# An antibody Fv against the aromatic face of CspA

A lone tryptophan lay on the strands of cold shock protein CspA from Rhodobacterales, in an aromatic patch bordered by charged residues. An antibody Fv was modelled against this face and varied, with the best design so far serving as the template each time. All structures and binding outcomes here came from computation, and none from measurement.

Target: MPSGTVKWFNTTKGYGFIEPDEGGKDVFVHISQVERSGLTGLSDNMKVGYELTEGRDGRQMAGDIRPL

Starting Fv: VH: QVQLVQSGSEVKKPGASVTVSCKASGYIFTDYYIHWVRQAPGQGLEWIGWIIPDYDVANYGQKFEDRVSMTRETSISTAYMELRSLRSDDTAVYYCLTTSRRSRDFEAYWGQGTLVTVSS VL: DIQMTQSPSTLSASVGDRVTITCRASQTVYSYLAWYQQKPGKAPNILIYKASNLHNGVPARFSGGGSGTEFTLTISGLQPDDFATYYCQQDKSPYYTFGQGTKVEIK

A model of the two together, with the target as the first chain:
């Protein structure tokens, strides 16, 4: 079950990154996935659960984002 | 072994543009941020911006936002920085800097620097 | 933008000394802070990442500490190779910033 900490999220630019608890490459998160998760944005240092998903261009990003 | 090799020094007149290139080897080009950082003579380090090669997303310092463009050509692992409307106070050594996109296992590697001199 | 302020700006020391450089952030960067060493005419090299993690190949006499807004770089038993300028840098924000630098000189 993937989880991590929001490093930063810029609502104006519409994206940010999550530092995974398990390590590895920081996970890209787009505002469209945040909105699909029922959220208006993410706060810095916020703990979240998520799933890896693919965006329209085939690139991996966080989806199903849940505050922990 | 990680290497960042930058293009050669440039002499420009005020109002011109310059493009500096940075060719990377020894790592997965798309797993890193590519930053540009400059250092004027006798001064500290000044961050200009970064690009994330696989997302083609760039972020620029406020001071540079309307004068800088950062691009890349992933097939040859090369990043480019264009600085437009040059002034004499843009005279500096320009470094490319690659940093890992892994906050827990952060890595950072610098190019050798490119001297850009802007004089009338 | 998160402003990074180093102190002192210049530090005179002798081989064998223990020296400490301080870096202060204008707002919390948590532990997203790196330290770099730069020698004249050369590109910088990373020493410390994530506030306290020693980068591979860096001598054990270097150590980093702190979190939030206050950070330190300590060199225990200064060597001739350590006379250089040191920079802190935060990577918490999408807009990276460097401290102004601390020059460590021979006393």
């Amino acid at each position: 079950m993937p989880s991590g900490t929001v490093k930063w999220f810029n609502t104006t630019k519409g994206y940010g990154f999550i530092e995974p608890d398990e390590g590895g490459k920081d996970v890209f998160v787009h505002i469209s996935q945040v909105e699909r998760s029922g959220l208006t944005g993410l706060s810095d240092n916020m703990k979240v659960g998520y799933e890896l998903t693919e965006g329209r261009d085939g690139r991996q990003m966080a989806g199903d984002i849940r505050p922990l | 072994q990680v290497q960042l090799v930058q293009s050669g020094s440039e002499v420009k007149k005020p109002g011109a543009s310059v493009t500096v290139s940075c060719k990377a080897s020894g790592y997965i080009f798309t797993d890193y941020y590519i930053h540009w950082v400059r250092q004027a003579p006798g001064q500290g380090l000044e961050w200009i911006g970064w690009i994330i090669p696989d997302y083609d997303v760039a972020n620029y310092g406020q001071k540079f936002e309307d004068r800088v463009s950062m691009t890349r050509e992933t097939s040859i692992s090369t990043a480019y920085m264009e600085l437009r409307s040059l002034r004499s106070d843009d005279t500096a050594v320009y470094y490319c800097l690659t940093t890992s996109r892994r906050s827990r296992d952060f890595e950072a590697y610098w190019g050798q620097g490119t001297l850009v001199t802007v004089s009338s | 933008d998160i402003q990074m302020t180093q102190s002192p700006s210049t530090l005179s020391a002798s081989v064998g000394d223990r020296v400490t450089i301080t870096c202060r952030a204008s707002q919390t960067v948590y532990s997203y802070l790196a330290w770099y060493q730069q020698k004249p005419g050369k590109a910088p090299n990373i020493l410390i990442y994530k506030a306290s993690n020693l980068h591979n190949g860096v001598p054990a006499r270097f150590s980093g500490g702190g979190s939030g807004t206050e950070f330190t770089l300590t060199i225990s038993g200064l060597q001739p190779d350590d006379f250089a300028t040191y920079y802190c840098q935060q990577d918490k924000s999408p807009y990276y910033t460097f401290g102004q630098g601390t020059k460590v000189e021979i006393k």

Numbering is sequential along each chain. Antibody residues are marked VH or VL, and unmarked residues belong to CspA.

## VH Y55D and R104M

VH Tyr55, in CDR-H2, lay against Phe28 and Arg59 and hydrogen-bonded to the Gln60 backbone. VH Arg104, in CDR-H3, paired with Glu19 and touched Gly23 and the Pro20 backbone. With both replaced, predicted affinity fell sharply. No reliable pose emerged, so either the missing ring or the missing charge could have been responsible.

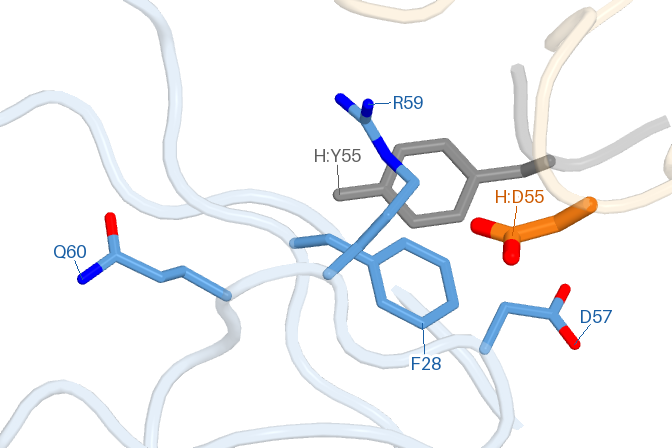
VH Y55D beside Phe28, Asp57, Arg59 and Gln60, with the old side chain gray, the new one orange and target residues blue. Throughout, dashed lines are the polar contacts of just the one model drawn; the text follows the consensus of the predictions, so the two can differ.

## VH Y55G and S103A, VL Y32F

Besides the VH Tyr55 ring, this variant removed the hydroxyls of VH Ser103, which bonded to Lys7 and Asp26, and VL Tyr32, which bonded to Glu19 while its ring rested on Lys7. Computed binding went far down. The complex could not be placed with confidence, leaving the individual costs unknown.

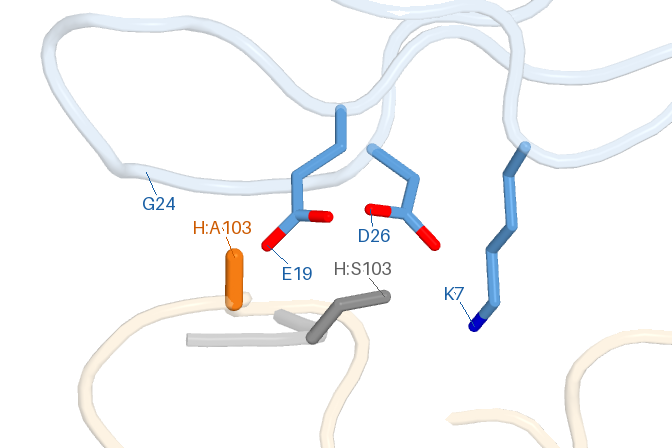
VH S103A with Lys7, Glu19, Gly24 and Asp26.

## VH I52Y and D56P

In CDR-H2, VH Ile52 packed against Phe17, while VH Asp56 only grazed Arg59. The pair of substitutions was expected to hurt. VH Tyr52 kept Phe17 and reached the Asp26 backbone, and the proline remained peripheral, but VH Arg101 lost its hold on Lys25 and Asp26. The larger ring may have displaced CDR-H3, or the proline may have strained its own loop.

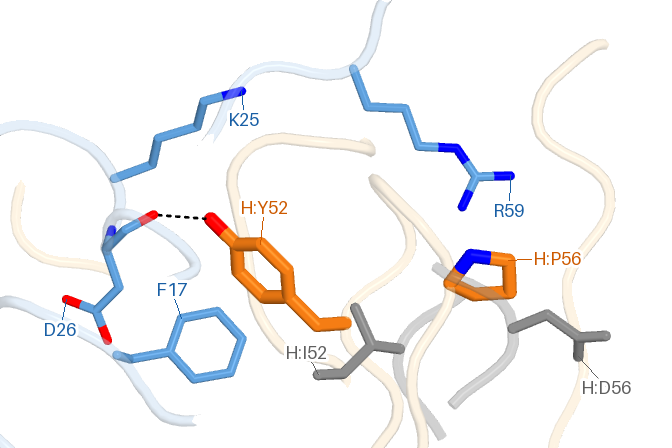
VH I52Y and D56P with Phe17, Lys25, Asp26 and Arg59.

## VH R104Y, VL Y95H

VH Arg104 supplied a salt bridge to Glu19, whereas VL Tyr95, in CDR-L3, skimmed Asn10 and Lys13. The predicted effect was negative. The new tyrosine met only Gly23, and the histidine found no lasting partner. VH Ser103 also traded its bonds to Lys7 and Asp26 for one to Glu19, suggesting that CDR-H3 had slipped.

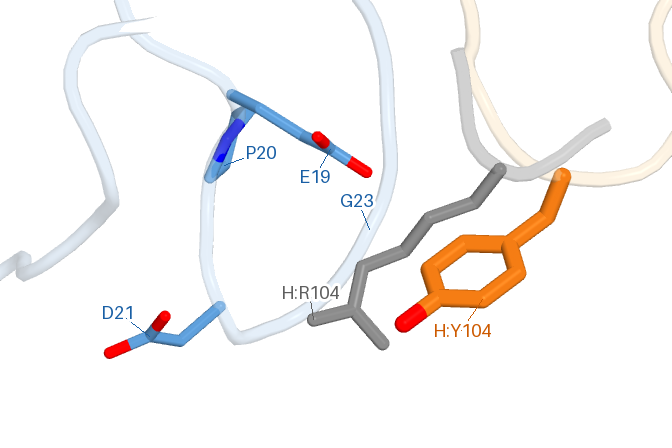
VH R104Y with Glu19, Pro20, Asp21 and Gly23.

## VH S103H, VL P94K

VH Ser103 sat among Lys7, Glu19 and Asp26, and VL Pro94 rested on Trp8. Enlarging both brought a steep fall in predicted affinity. There was no dependable pose to inspect, though histidine plausibly crowded the serine's niche, and lysine is a poor replacement for a compact nonpolar contact.

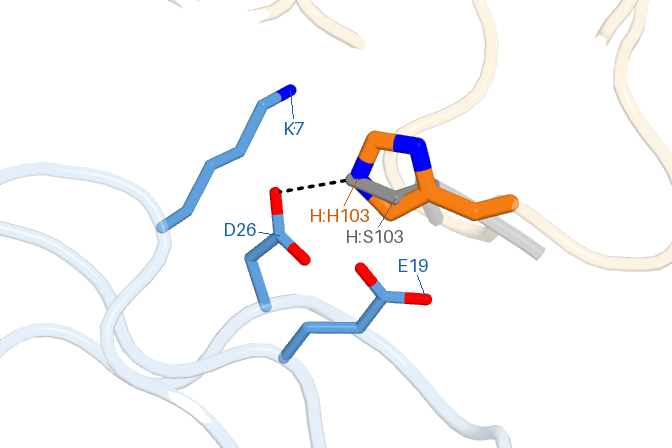
VH S103H with Lys7, Glu19 and Asp26.

## VL Y32H and P94V

VL Tyr32, in CDR-L1, spanned Lys7 and Glu19, while VL Pro94 touched Trp8. Computed binding went down. Valine preserved the Trp8 contact, but histidine left Lys7 and scarcely reached Glu19, and VH Ser103 let go of Lys7 and Asp26. New polar contacts from VH to Lys13, Tyr15 and Asp26 apparently did not compensate.

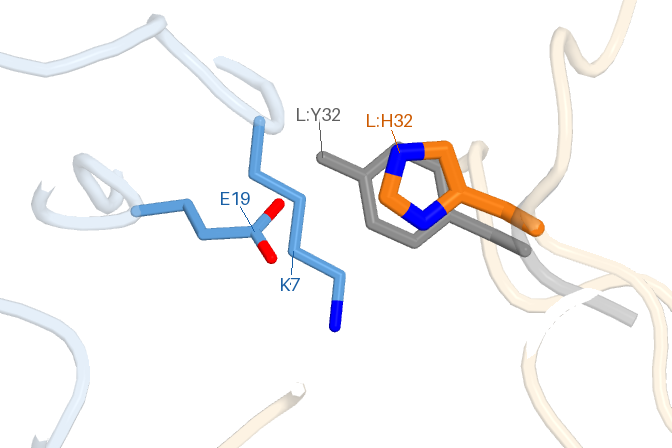
VL Y32H with Lys7 and Glu19.

## VH V57I

VH Val57, in CDR-H2, packed against Tyr15. Adding one carbon raised predicted affinity, and this variant became the template. Isoleucine retained Tyr15 and also reached Phe28, probably filling a hydrophobic gap between the rings.

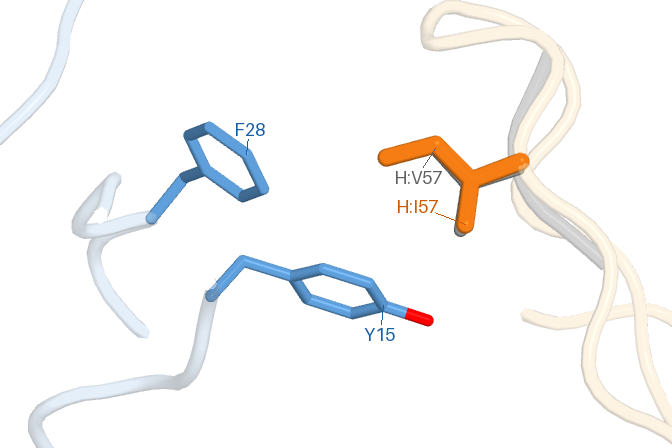
VH V57I with Tyr15 and Phe28.

## VH D54E, R102T and R104Y

In this template VH Asp54 brushed Arg59, VH Arg102 lay along Gly24 and Lys25, and VH Arg104 bonded to the Asp21 backbone. Together the substitutions were expected to hurt. Glutamate paired with Lys25, threonine bonded to the Gly24 backbone, and tyrosine to that of Pro20 and Asp21. However, VL Lys92 lost its salt bridge to Asp44, which may have outweighed these gains.

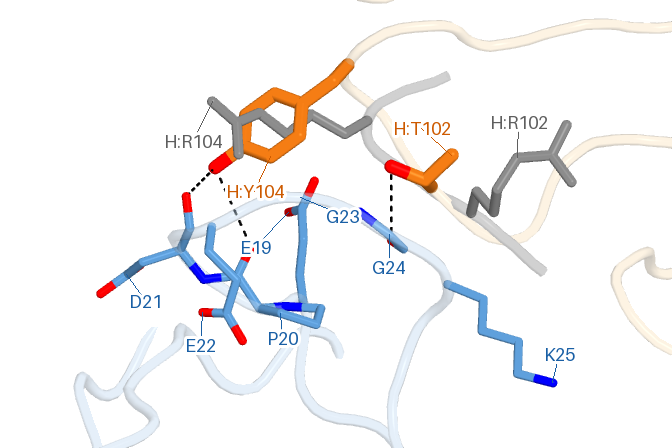
VH R104Y and R102T beside the stretch from Glu19 to Lys25.

## VH Y55F, VL Y30N and Y95H

VH Tyr55 touched Phe28, Arg59 and Gln60, VL Tyr30 leaned on Asn45, and VL Tyr95 hardly met the target. Predicted affinity was essentially unchanged, so the template stayed. Phenylalanine kept the packing without the Gln60 bond, asparagine bonded to Asn45, and histidine had no stable contact. The ring at VH 55 seemed to matter more than its hydroxyl, although the other substitutions could have masked a cost.

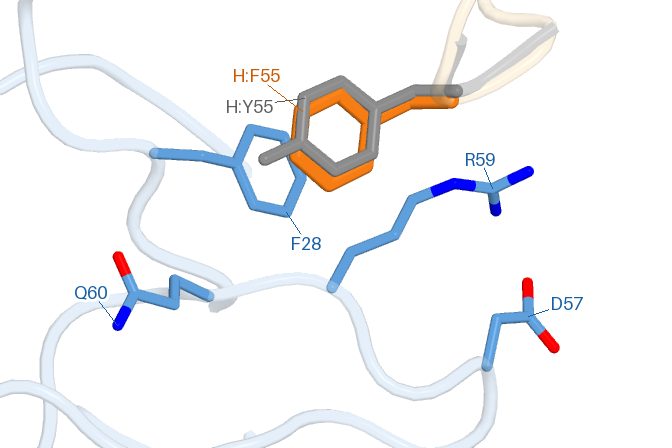
VH Y55F with Phe28, Asp57, Arg59 and Gln60.

## VH Y33F

VH Tyr33, in CDR-H1, made only glancing contact with Trp8 and Phe17. Without its hydroxyl, computed binding held level, and the substitution was not kept. Phenylalanine did settle against Phe17, apparently to little benefit.

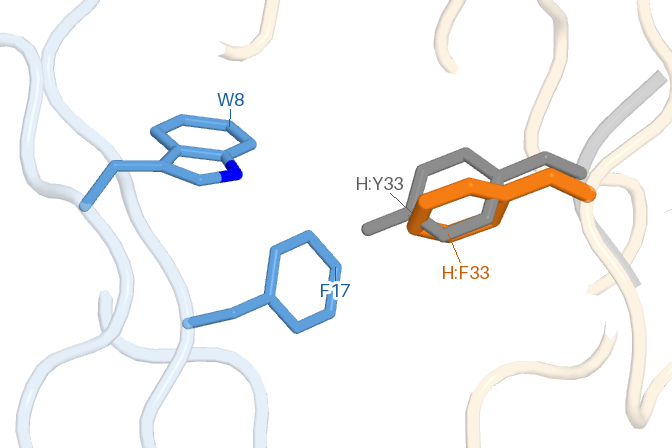
VH Y33F with Trp8 and Phe17.

## VH Y55R

This time VH Tyr55, the partner of Phe28, Arg59 and Gln60, was replaced alone. The predicted effect was strongly negative. Arginine retained all those partners and added a salt bridge to Asp57, so the contacts did not explain the loss. A flexible cation next to Arg59 may simply have been a poor stand-in for a rigid ring.

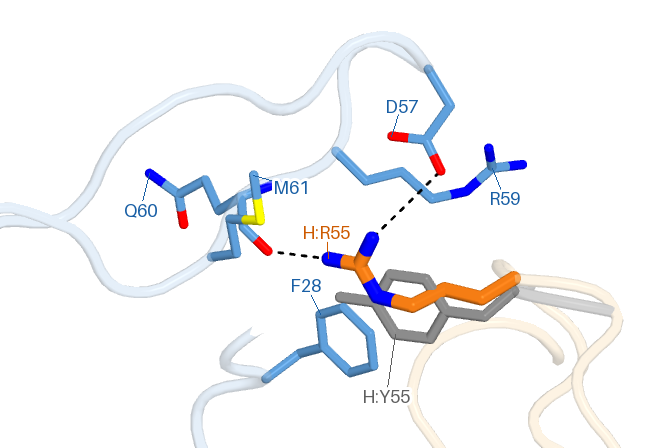
VH Y55R with Phe28, Asp57, Arg59, Gln60 and Met61.

## VL Y32F

VL Tyr32 packed against Lys7 and hydrogen-bonded to Glu19. Removing just its hydroxyl sent computed binding far down. The ring stayed on Lys7 but lost Glu19, which gained a bond from VH Ser103. In this template, the carboxylate seemingly depended on the tyrosine as a partner.

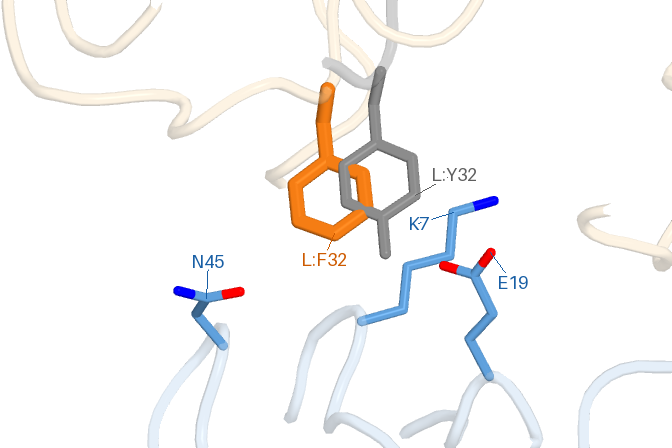
VL Y32F with Lys7, Glu19 and Asn45.

## VH D54N and I57V, VL S93I

VH Ile57 bridged Tyr15 and Phe28, while VH Asp54 and VL Ser93 lightly touched Arg59 and Trp8, respectively. Predicted affinity dropped heavily. Asparagine bonded to Arg59, but valine gave up Phe28 and VL Ile93 made no steady contact. Undoing the earlier gain probably contributed, as might removing a negative charge near Arg59.

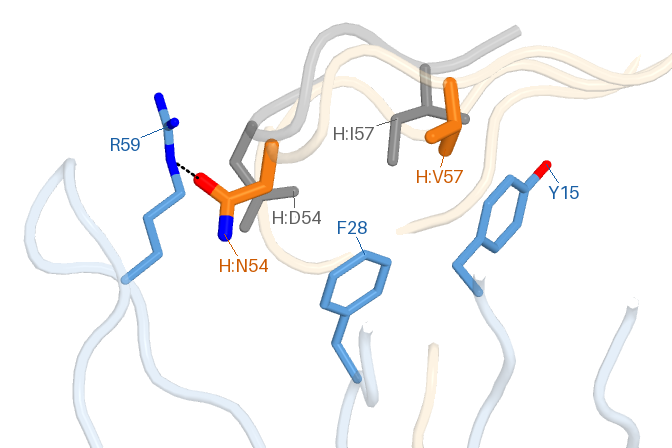
VH D54N and I57V with Tyr15, Phe28 and Arg59.

## VH Y33F and R102N, VL Y30R

VH Tyr33 bordered Trp8 and Phe17, VH Arg102 ran along Gly24 and Lys25, and VL Tyr30 touched Asn45. The combination was expected to help and was carried forward. Phenylalanine packed against Phe17, asparagine kept Gly24, and VL Arg30 bonded to Asn45, while VH Arg104 regained its Glu19 salt bridge. Removing a cation beside Lys25 may have eased repulsion. VH Y33F had been neutral alone, which pointed to the other substitutions or their interplay.

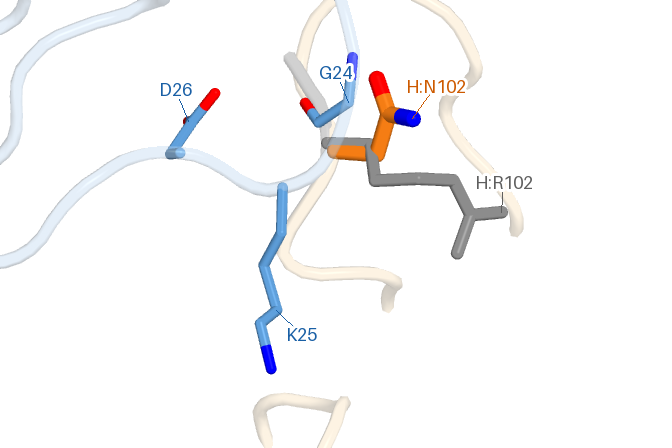
VH R102N with Gly24, Lys25 and Asp26.

## VH I52V, VL S93L

VH Ile52 pressed on Phe17, and VL Ser93 sat at the fringe of Trp8. With these substitutions, computed binding declined. Valine barely reached Phe17, leucine only brushed Trp8 and Asp44, and VH Trp50 lost Tyr15. The shorter side chain likely loosened packing over the aromatic patch.

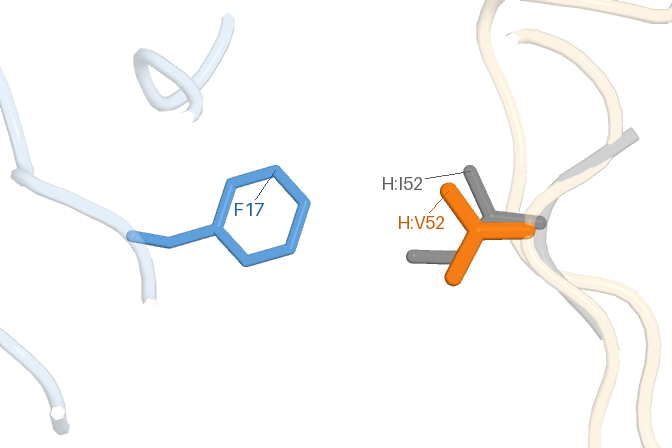
VH I52V with Phe17.

## VH S103M, VL R30T

VH Ser103 hydrogen-bonded to Lys7 and Asp26, and VL Arg30 to Asn45. Replacing them had a negative predicted effect. Methionine touched only Glu19, threonine fell almost out of reach of Asn45, and the VL Lys92 salt bridge to Asp44 broke. The loss of polar anchoring was the likely cause.

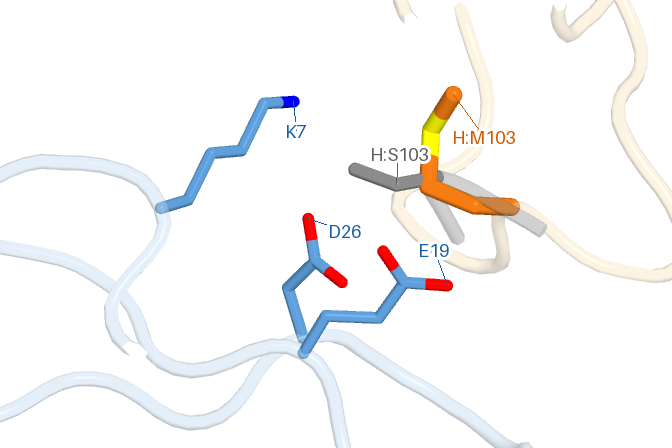
VH S103M with Lys7, Glu19 and Asp26.

## VH I52L, VL Y32F

VH Ile52 contacted Phe17, while VL Tyr32 lay against Lys7 and Glu19 and bonded to the latter. Predicted affinity rose, and both substitutions were kept. Leucine held Phe17, which VH Arg101 now also touched, and phenylalanine still packed against Lys7 and Glu19. Glu19 lost its salt bridges to VH Arg104 and VL Lys50 but was paired with VL Arg30. That arginine, absent when VL Y32F was tried alone, may have made the hydroxyl dispensable, though better packing around leucine could also have offset its loss.

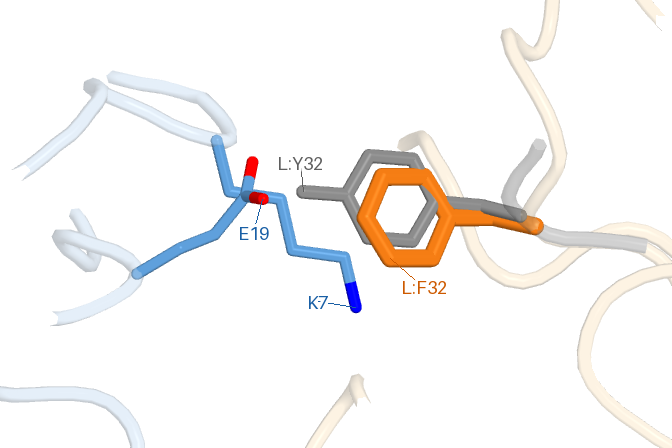
VL Y32F with Lys7 and Glu19.

## The resulting Fv

That last variant was the best overall, with a confidently modelled interface and predicted affinity far above the start. It carried VH Y33F, I52L, V57I and R102N, and VL Y30R and Y32F.

Final Fv: VH: QVQLVQSGSEVKKPGASVTVSCKASGYIFTDYFIHWVRQAPGQGLEWIGWILPDYDIANYGQKFEDRVSMTRETSISTAYMELRSLRSDDTAVYYCLTTSRNSRDFEAYWGQGTLVTVSS VL: DIQMTQSPSTLSASVGDRVTITCRASQTVRSFLAWYQQKPGKAPNILIYKASNLHNGVPARFSGGGSGTEFTLTISGLQPDDFATYYCQQDKSPYYTFGQGTKVEIK

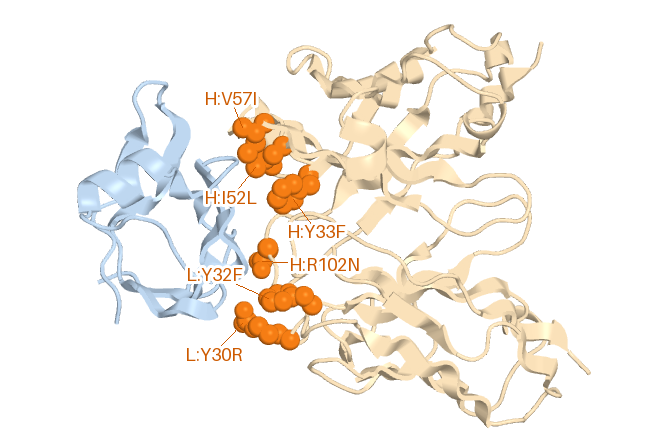
The final complex, with CspA pale blue, the Fv pale orange and side chains that differ from the start as orange spheres.

## What CspA wants from a binder

The predictions favored close nonpolar cover for Trp8, Tyr15, Phe17 and Phe28. VH Trp50, VH Phe33 and VL Pro94 supplied part of it, alongside leucine or isoleucine at VH 52, an aromatic ring at VH 55, and an isoleucine at VH 57 long enough to reach Phe28.

Around that patch they favored matched polar groups: a small serine at VH 103 for Lys7 and Asp26, and salt bridges from VH Asp31 to Lys25, VL Asp91 to Lys7 and VL Lys92 to Asp44. The best design also had a neutral asparagine at VH 102 and a six-membered ring at VL 32. Glu19 appeared to want a donor from CDR-L1, either VL Tyr32 or VL Arg30.

The models disfavored variants that lost the ring at VH 55, enlarged VH Ser103, replaced VH Arg104, or put valine or tyrosine at VH 52, although most of those substitutions came in combination. Extra polar contacts did not by themselves raise predicted affinity, and the value of a hydroxyl seemed to depend on its neighbors.